User: The target is Protein C10 from Microgastrinae.

Target sequence: MASVTTFNADTAKAALNDVLLALNAPENVQKLSEAKESSGNEMMKMMQFIFPIVTQIQMDVIKKYGFSEGREGTIQFAQFIRTLEREDPEIARLHNQVRSYFLPSVASSPSAEASL

Starting binder: MLTKKEREELLDEIRYFVAYVYILVVPTPYDPSMSLDKALKDLAKEGPNPEEFYLAAKKVMDQQ

A model of the two together, with the target as the first chain:
Amino acid sequence: MASVTTFNADTAKAALNDVLLALNAPENVQKLSEAKESSGNEMMKMMQFIFPIVTQIQMDVIKKYGFSEGREGTIQFAQFIRTLEREDPEIARLHNQVRSYFLPSVASSPSAEASL
Amino acid sequence: MLTKKEREELLDEIRYFVAYVYILVVPTPYDPSMSLDKALKDLAKEGPNPEEFYLAAKKVMDQQ
Repeated sequence: MASVTTFNADTAKAALNDVLLALNAPENVQKLSEAKESSGNEMMKMMQFIFPIVTQIQMDVIKKYGFSEGREGTIQFAQFIRTLEREDPEIARLHNQVRSYFLPSVASSPSAEASL
Repeated sequence: MLTKKEREELLDEIRYFVAYVYILVVPTPYDPSMSLDKALKDLAKEGPNPEEFYLAAKKVMDQQ
């Protein structure tokens, strides 16, 4: 049963909030803190140490939304979220929080963006 | 220096990471048959992907 075809803005927000909740669980906070120390500011190391933790959490969460386990499911999830976030600023805001763990952010001056 | 196994595993991780990030930042649809070199060049044009990552990925690709 391929329930991923019914994925919509409401379930996307639920899934992203579930991912963020899991990222903030004490065991994951500890893992991510250690991974962040190992990575420093190097995107190659973020890919090696942070990204696998984040995507494993995503894999676990998105299964209940009908996505396949593994890398294929996370790719499909990213594609659906990318489409939805273009039309829904809340989805974009939530997704930016998730991907900021392993991607550099242009929000190095958050006060400038917040003043708009 | 990376062993052959370590290099292969790292390239797998690079391919997956690049595919994922490509979807997030490049406006054109991701083509799974796209070469890693092409995807890296597209990313360098679109995202805040620092030149450092591109060069590091190229070193792993070219180690052999």

Expert: All structures here are modeled, so every effect on binding is a prediction rather than a measurement.

User: True or false: mutating Phe17 to Val costs the binder some binding.

Expert: True, predicted binding falls sharply. In the binder's first helix, Phe17 rests against the target's Met43, Met47 and Phe51. With valine, no reliable bound arrangement emerges, perhaps because it is too short for this hydrophobic patch.

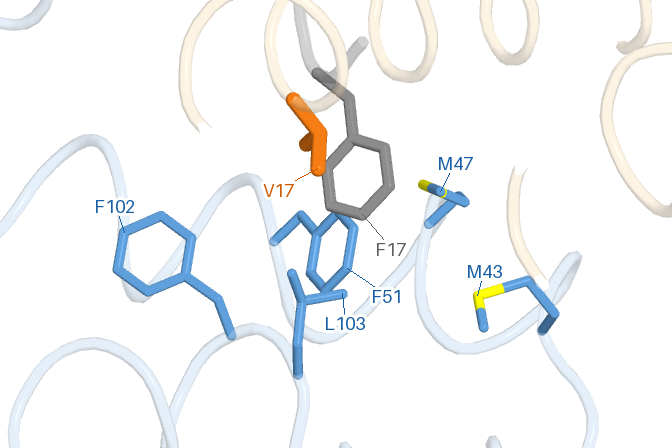
Binder Phe17 to Val near target Met43, Met47 and Phe51, with the old side chain gray, the new one orange and target residues blue. In every panel, a dashed line is a polar contact in that particular model; some don't hold up in repeat predictions, and the text doesn't count them.

User: I'm thinking about Phe17 to Ile with Leu24 to Gln. Worth it?

Expert: Probably not; binding is predicted to fall. Ile17 keeps the target's Met47 and Phe51 but misses Met43. Further along the helix, Gln24 adds hydrogen bonds to target His95 and Arg99, while binder Tyr20 loses target Phe51 and Ala78. Neither mutation can be blamed alone.

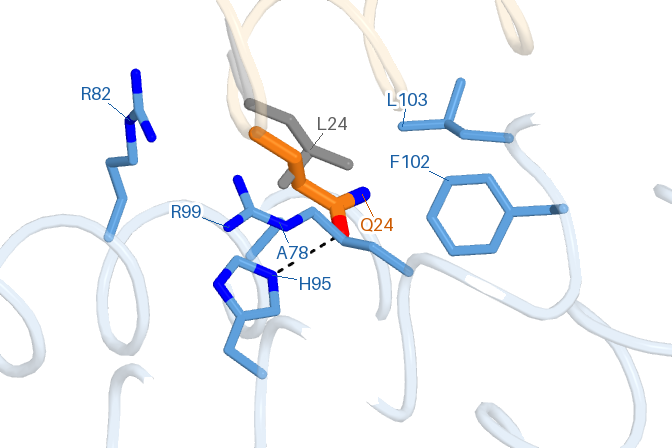
Binder Leu24 to Gln near target Arg82, His95 and Arg99.

User: Is binding gained or reduced with Ile14 to Val?

Expert: Reduced, in the model. Ile14, on the first helix, touches the target's Met44 and Met47. Valine, a carbon smaller, reaches only Met47, which may explain the loss.

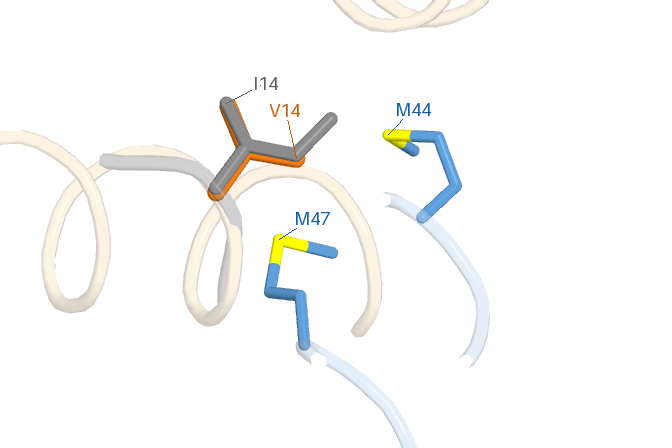
Binder Ile14 to Val beside target Met44 and Met47.

User: Is the Val26 to Gln candidate predicted to improve on the current lead?

Expert: No, it is a step backward. This loop position keeps its backbone hydrogen bond to target Arg82, but the binder shifts and its Leu24 leaves target His95. The cost may therefore be indirect.

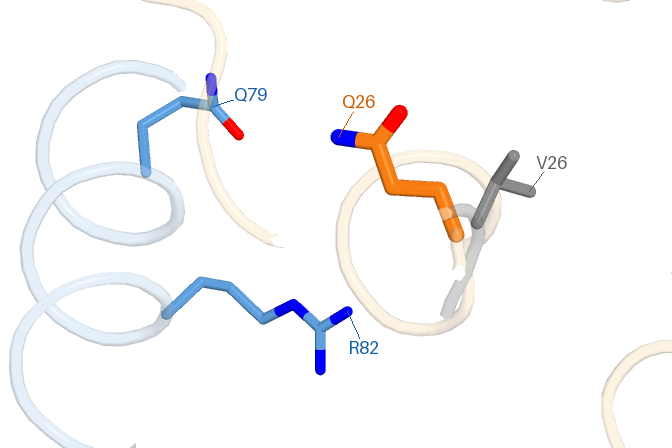
Binder Val26 to Gln near target Gln79 and Arg82.

User: After Tyr20 to Asp, does the binder attach better?

Expert: No, it is predicted to attach far less well. From the first helix, Tyr20 nestles among the target's Phe51, Thr74, Ile75, Ala78 and Phe102 and hydrogen-bonds to Gln58. Aspartate yields no dependable placement, plausibly because this largely nonpolar pocket disfavors a charge.

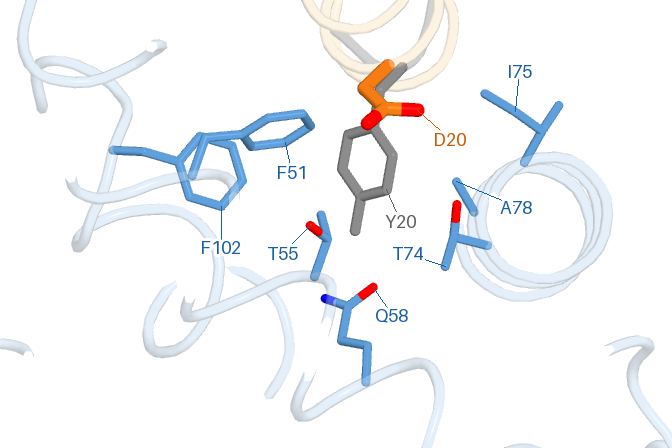
Binder Tyr20 to Asp, overlaid on the earlier pose, near target Phe51, Gln58 and Phe102.

User: True or false: Tyr20 to Ser weakens binding.

Expert: True, modeled binding drops. Of tyrosine's partners, serine retains only target Phe51, and binder Leu24 loses its backbone hydrogen bond to target Arg82. So small a side chain probably leaves the pocket underfilled.

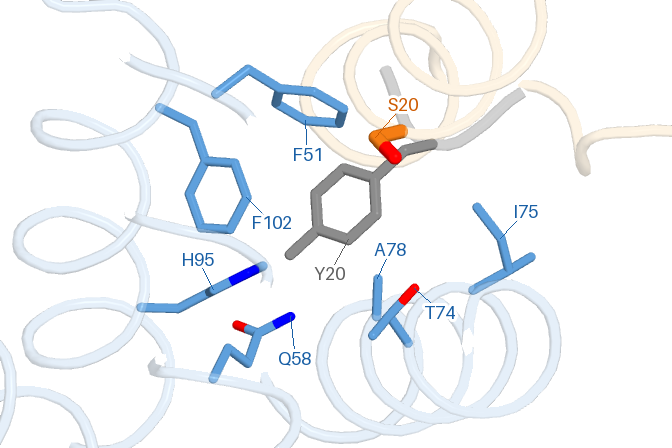
Binder Tyr20 to Ser near target Phe51, Gln58 and Ile75.

User: What about Tyr16 to Arg? Worth trying?

Expert: Probably not; a large fall in binding is predicted. Tyr16, also on the first helix, lies against the target's Phe51, Thr55, Arg71 and Ile75 and hydrogen-bonds to Thr74. Arginine gives no convincing complex, possibly because it removes the ring and brings positive charge near Arg71.

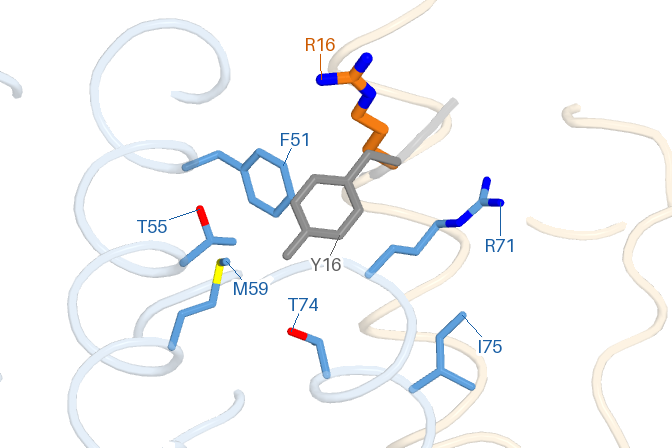
Binder Tyr16 to Arg near target Phe51, Arg71 and Thr74.

User: Does Tyr16 to Glu raise or lower binding?

Expert: It lowers predicted binding. Glutamate still meets the target's Phe51 and Arg71 but loses Thr55, Ile75 and the bond to Thr74. Its charge may suit Arg71 better than arginine's does, without making up for the ring.

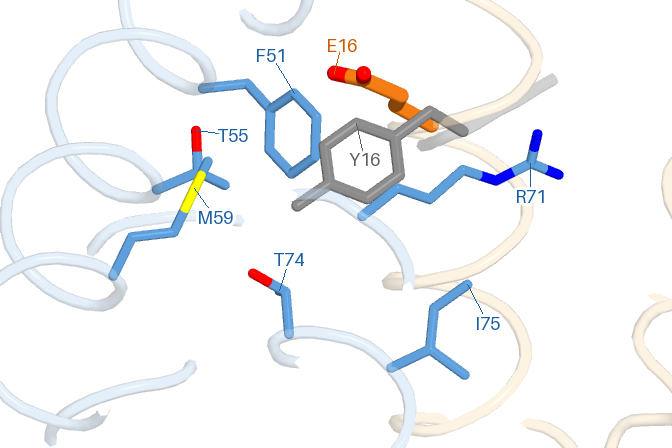
Binder Tyr16 to Glu near target Phe51, Thr55 and Arg71.

User: Does a candidate with Asn49 to His and Ala56 to Glu improve on the current lead?

Expert: Yes, an improvement is predicted, and both mutations carry forward. Both lie in the binder's third helix. Asn49 grazes target Met43 while histidine has no stable partner, and position 56 only brushes target Met44 either way. Binder Glu52 no longer sits near target Glu42, which may ease repulsion, but the mutated residues' own contacts don't explain the gain, and neither earns separate credit.

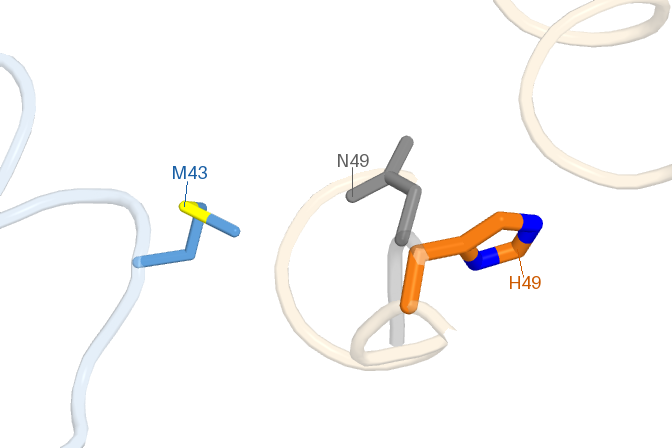
Binder Asn49 to His near target Met43.

User: Does the binder hold on better after Tyr20 to Ile?

Expert: No, it is expected to hold less well. Isoleucine keeps the target's Phe51, Thr74, Ile75 and Phe102 but gives up Ala78 and the hydrogen bond to Gln58. A salt bridge from binder Asp12 to target Arg71 also disappears, which may add to the cost.

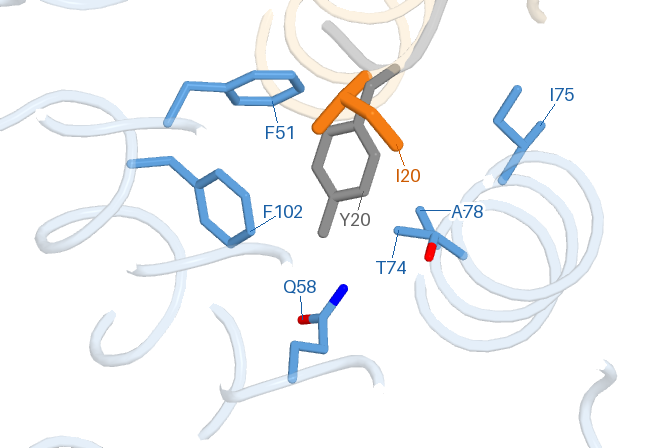
Binder Tyr20 to Ile near target Gln58, Ala78 and Phe102.

User: True or false: Pro50 to Tyr sacrifices some binding.

Expert: False; predicted binding rises greatly, and this candidate becomes the current lead. Pro50, in the third helix, hardly reaches target Met43, whereas tyrosine settles against it. Binder His49 now meets target Met43 and Pro104, and binder Tyr20 fits closer to target Gln58. The ring probably covers the methionine better, and removing proline may also help the helix.

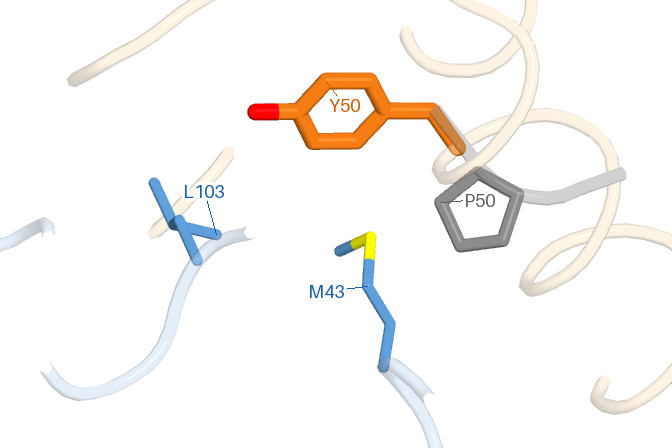
Binder Pro50 to Tyr near target Met43 and Leu103.

User: I'm considering Tyr16 to Phe with Tyr20 to Ile. Worthwhile?

Expert: Not for binding; little change is expected, so the current lead stays. Phe16 loses the hydrogen bond to target Thr74 but still touches it, keeps the ring's other partners and adds Met59. Ile20 again lacks target Gln58 and Ala78, while binder Ala19 gains target Ile75. New packing may offset the losses.

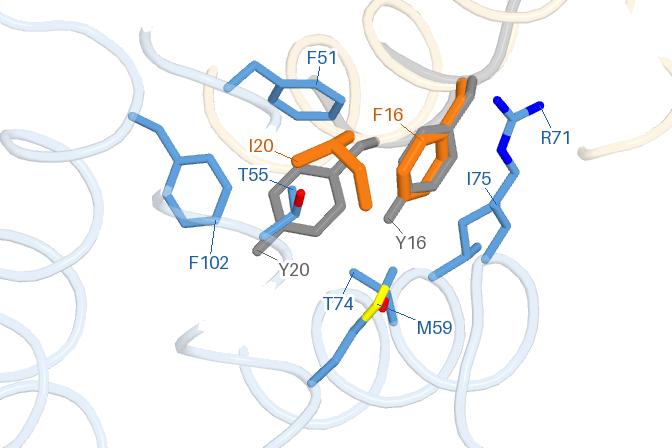
Binder Tyr16 to Phe and Tyr20 to Ile near target Phe51, Met59 and Thr74.

User: Is binding gained or reduced with Glu13 to Lys plus Tyr20 to Ile?

Expert: Neither; computed binding is about level, and the pair is not kept. On the first helix, Glu13 only skims the target's Met47 and Arg71, whereas lysine leans on Met47. Ile20 drops the same partners as before, and the two effects can't be separated.

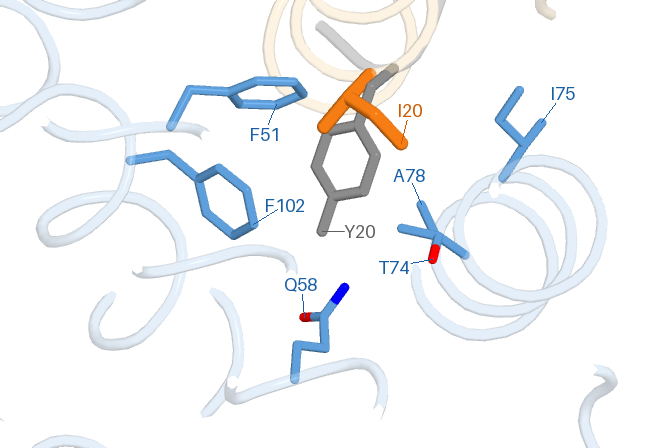
Binder Tyr20 to Ile near target Phe51, Thr74 and Ile75.

User: Is Ile14 to Leu with Tyr20 to Ser predicted to beat the current lead?

Expert: No, it is a big step backward. Leu14 preserves contact with target Met47, but Ser20 holds only target Phe51. Binder His49 and Phe53 also lose target Met43 and Met47, respectively. Serine's earlier result makes it a likely contributor, though leucine may share the blame.

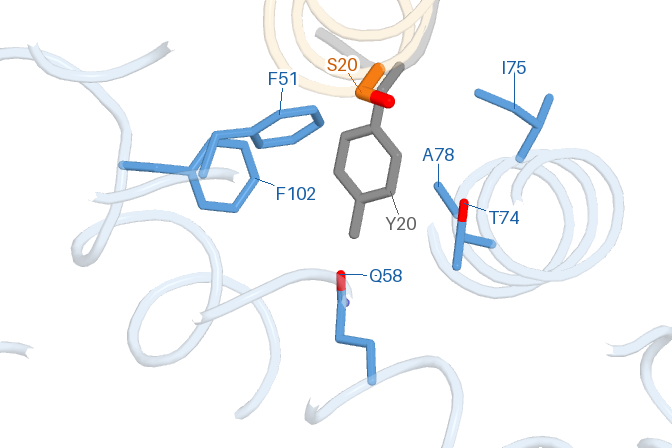
Binder Tyr20 to Ser near target Phe51, Ala78 and Phe102.

User: With Tyr20 to Ile and Ser33 to Lys, does the binder attach better?

Expert: No, it is predicted to attach about as before, and the current lead stands. Loop position 33 makes no lasting target contact either way. Ile20 keeps its reduced set of partners, while binder Ala19 gains target Ile75, and binder His49 and Tyr50 reach target Val106. Isoleucine may be easier to tolerate alongside Tyr50, but each such candidate carries another mutation too.

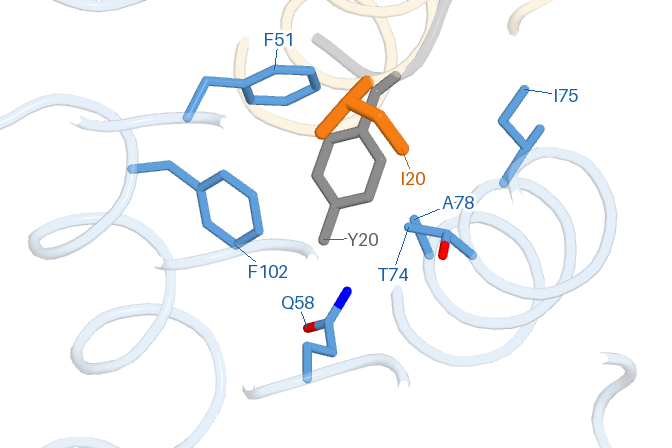
Binder Tyr20 to Ile near target Gln58, Ile75 and Phe102.

User: True or false: Phe17 to Gln gives up some binding.

Expert: True, a loss is predicted. Glutamine touches the target's Met47 and Phe51 and hydrogen-bonds to the Met47 backbone, but misses Met43. Binder Ile14 also loses target Met47. The new bond apparently cannot replace the ring's nonpolar surface.

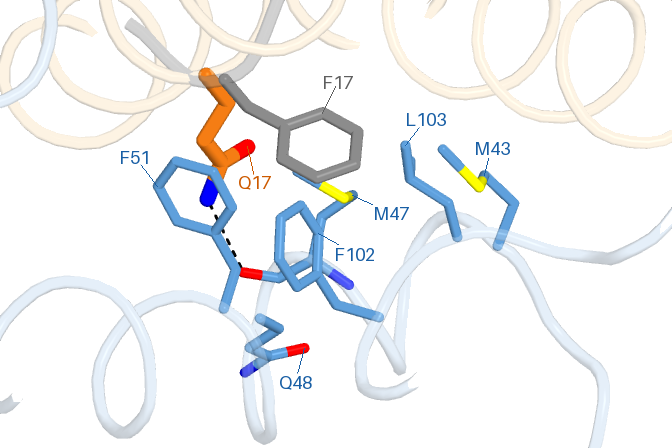
Binder Phe17 to Gln near target Met43, Met47 and Phe51.

User: Which candidate is best overall, and what does this target want?

Expert: The best carries Asn49 to His, Pro50 to Tyr and Ala56 to Glu. It is predicted to bind far better than the starting binder, with a confidently modeled interface.

Final binder: MLTKKEREELLDEIRYFVAYVYILVVPTPYDPSMSLDKALKDLAKEGPHYEEFYLEAKKVMDQQ

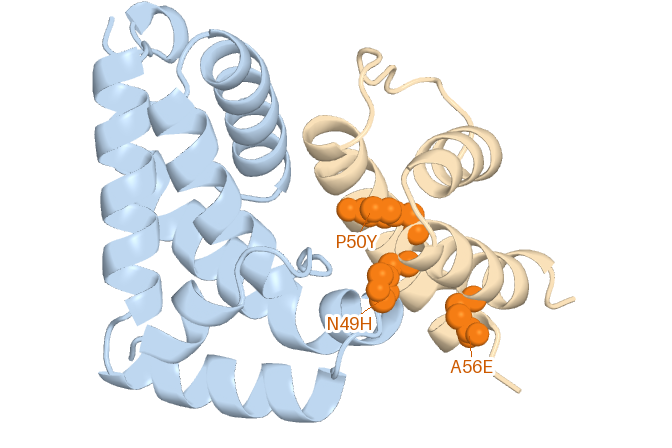
The final complex, with the target pale blue, the binder pale orange and side chains that differ from the start as orange spheres.

The predictions favor aromatic rings along the binder's first helix: Phe17 against the target's Met43, Met47 and Phe51, and tyrosines at 16 and 20 that pack while hydrogen-bonding to target Thr74 and Gln58. Ile20, with or without Phe16, is tolerated in some combinations but brings no gain.

Around this core, the models favor keeping binder Ile14 on target Met47 and binder Asp12 paired with target Arg71. The binder's nonpolar Ile23, Leu24 and Val26 make backbone hydrogen bonds to target Arg82. On the third helix, His49, Tyr50 and Phe53 gather around target Met43, with Tyr50 giving the clearest gain.

The predictions argue against charge at binder position 16, aspartate or serine at 20, replacing the ring at 17, trimming Ile14 to valine, and glutamine at 26.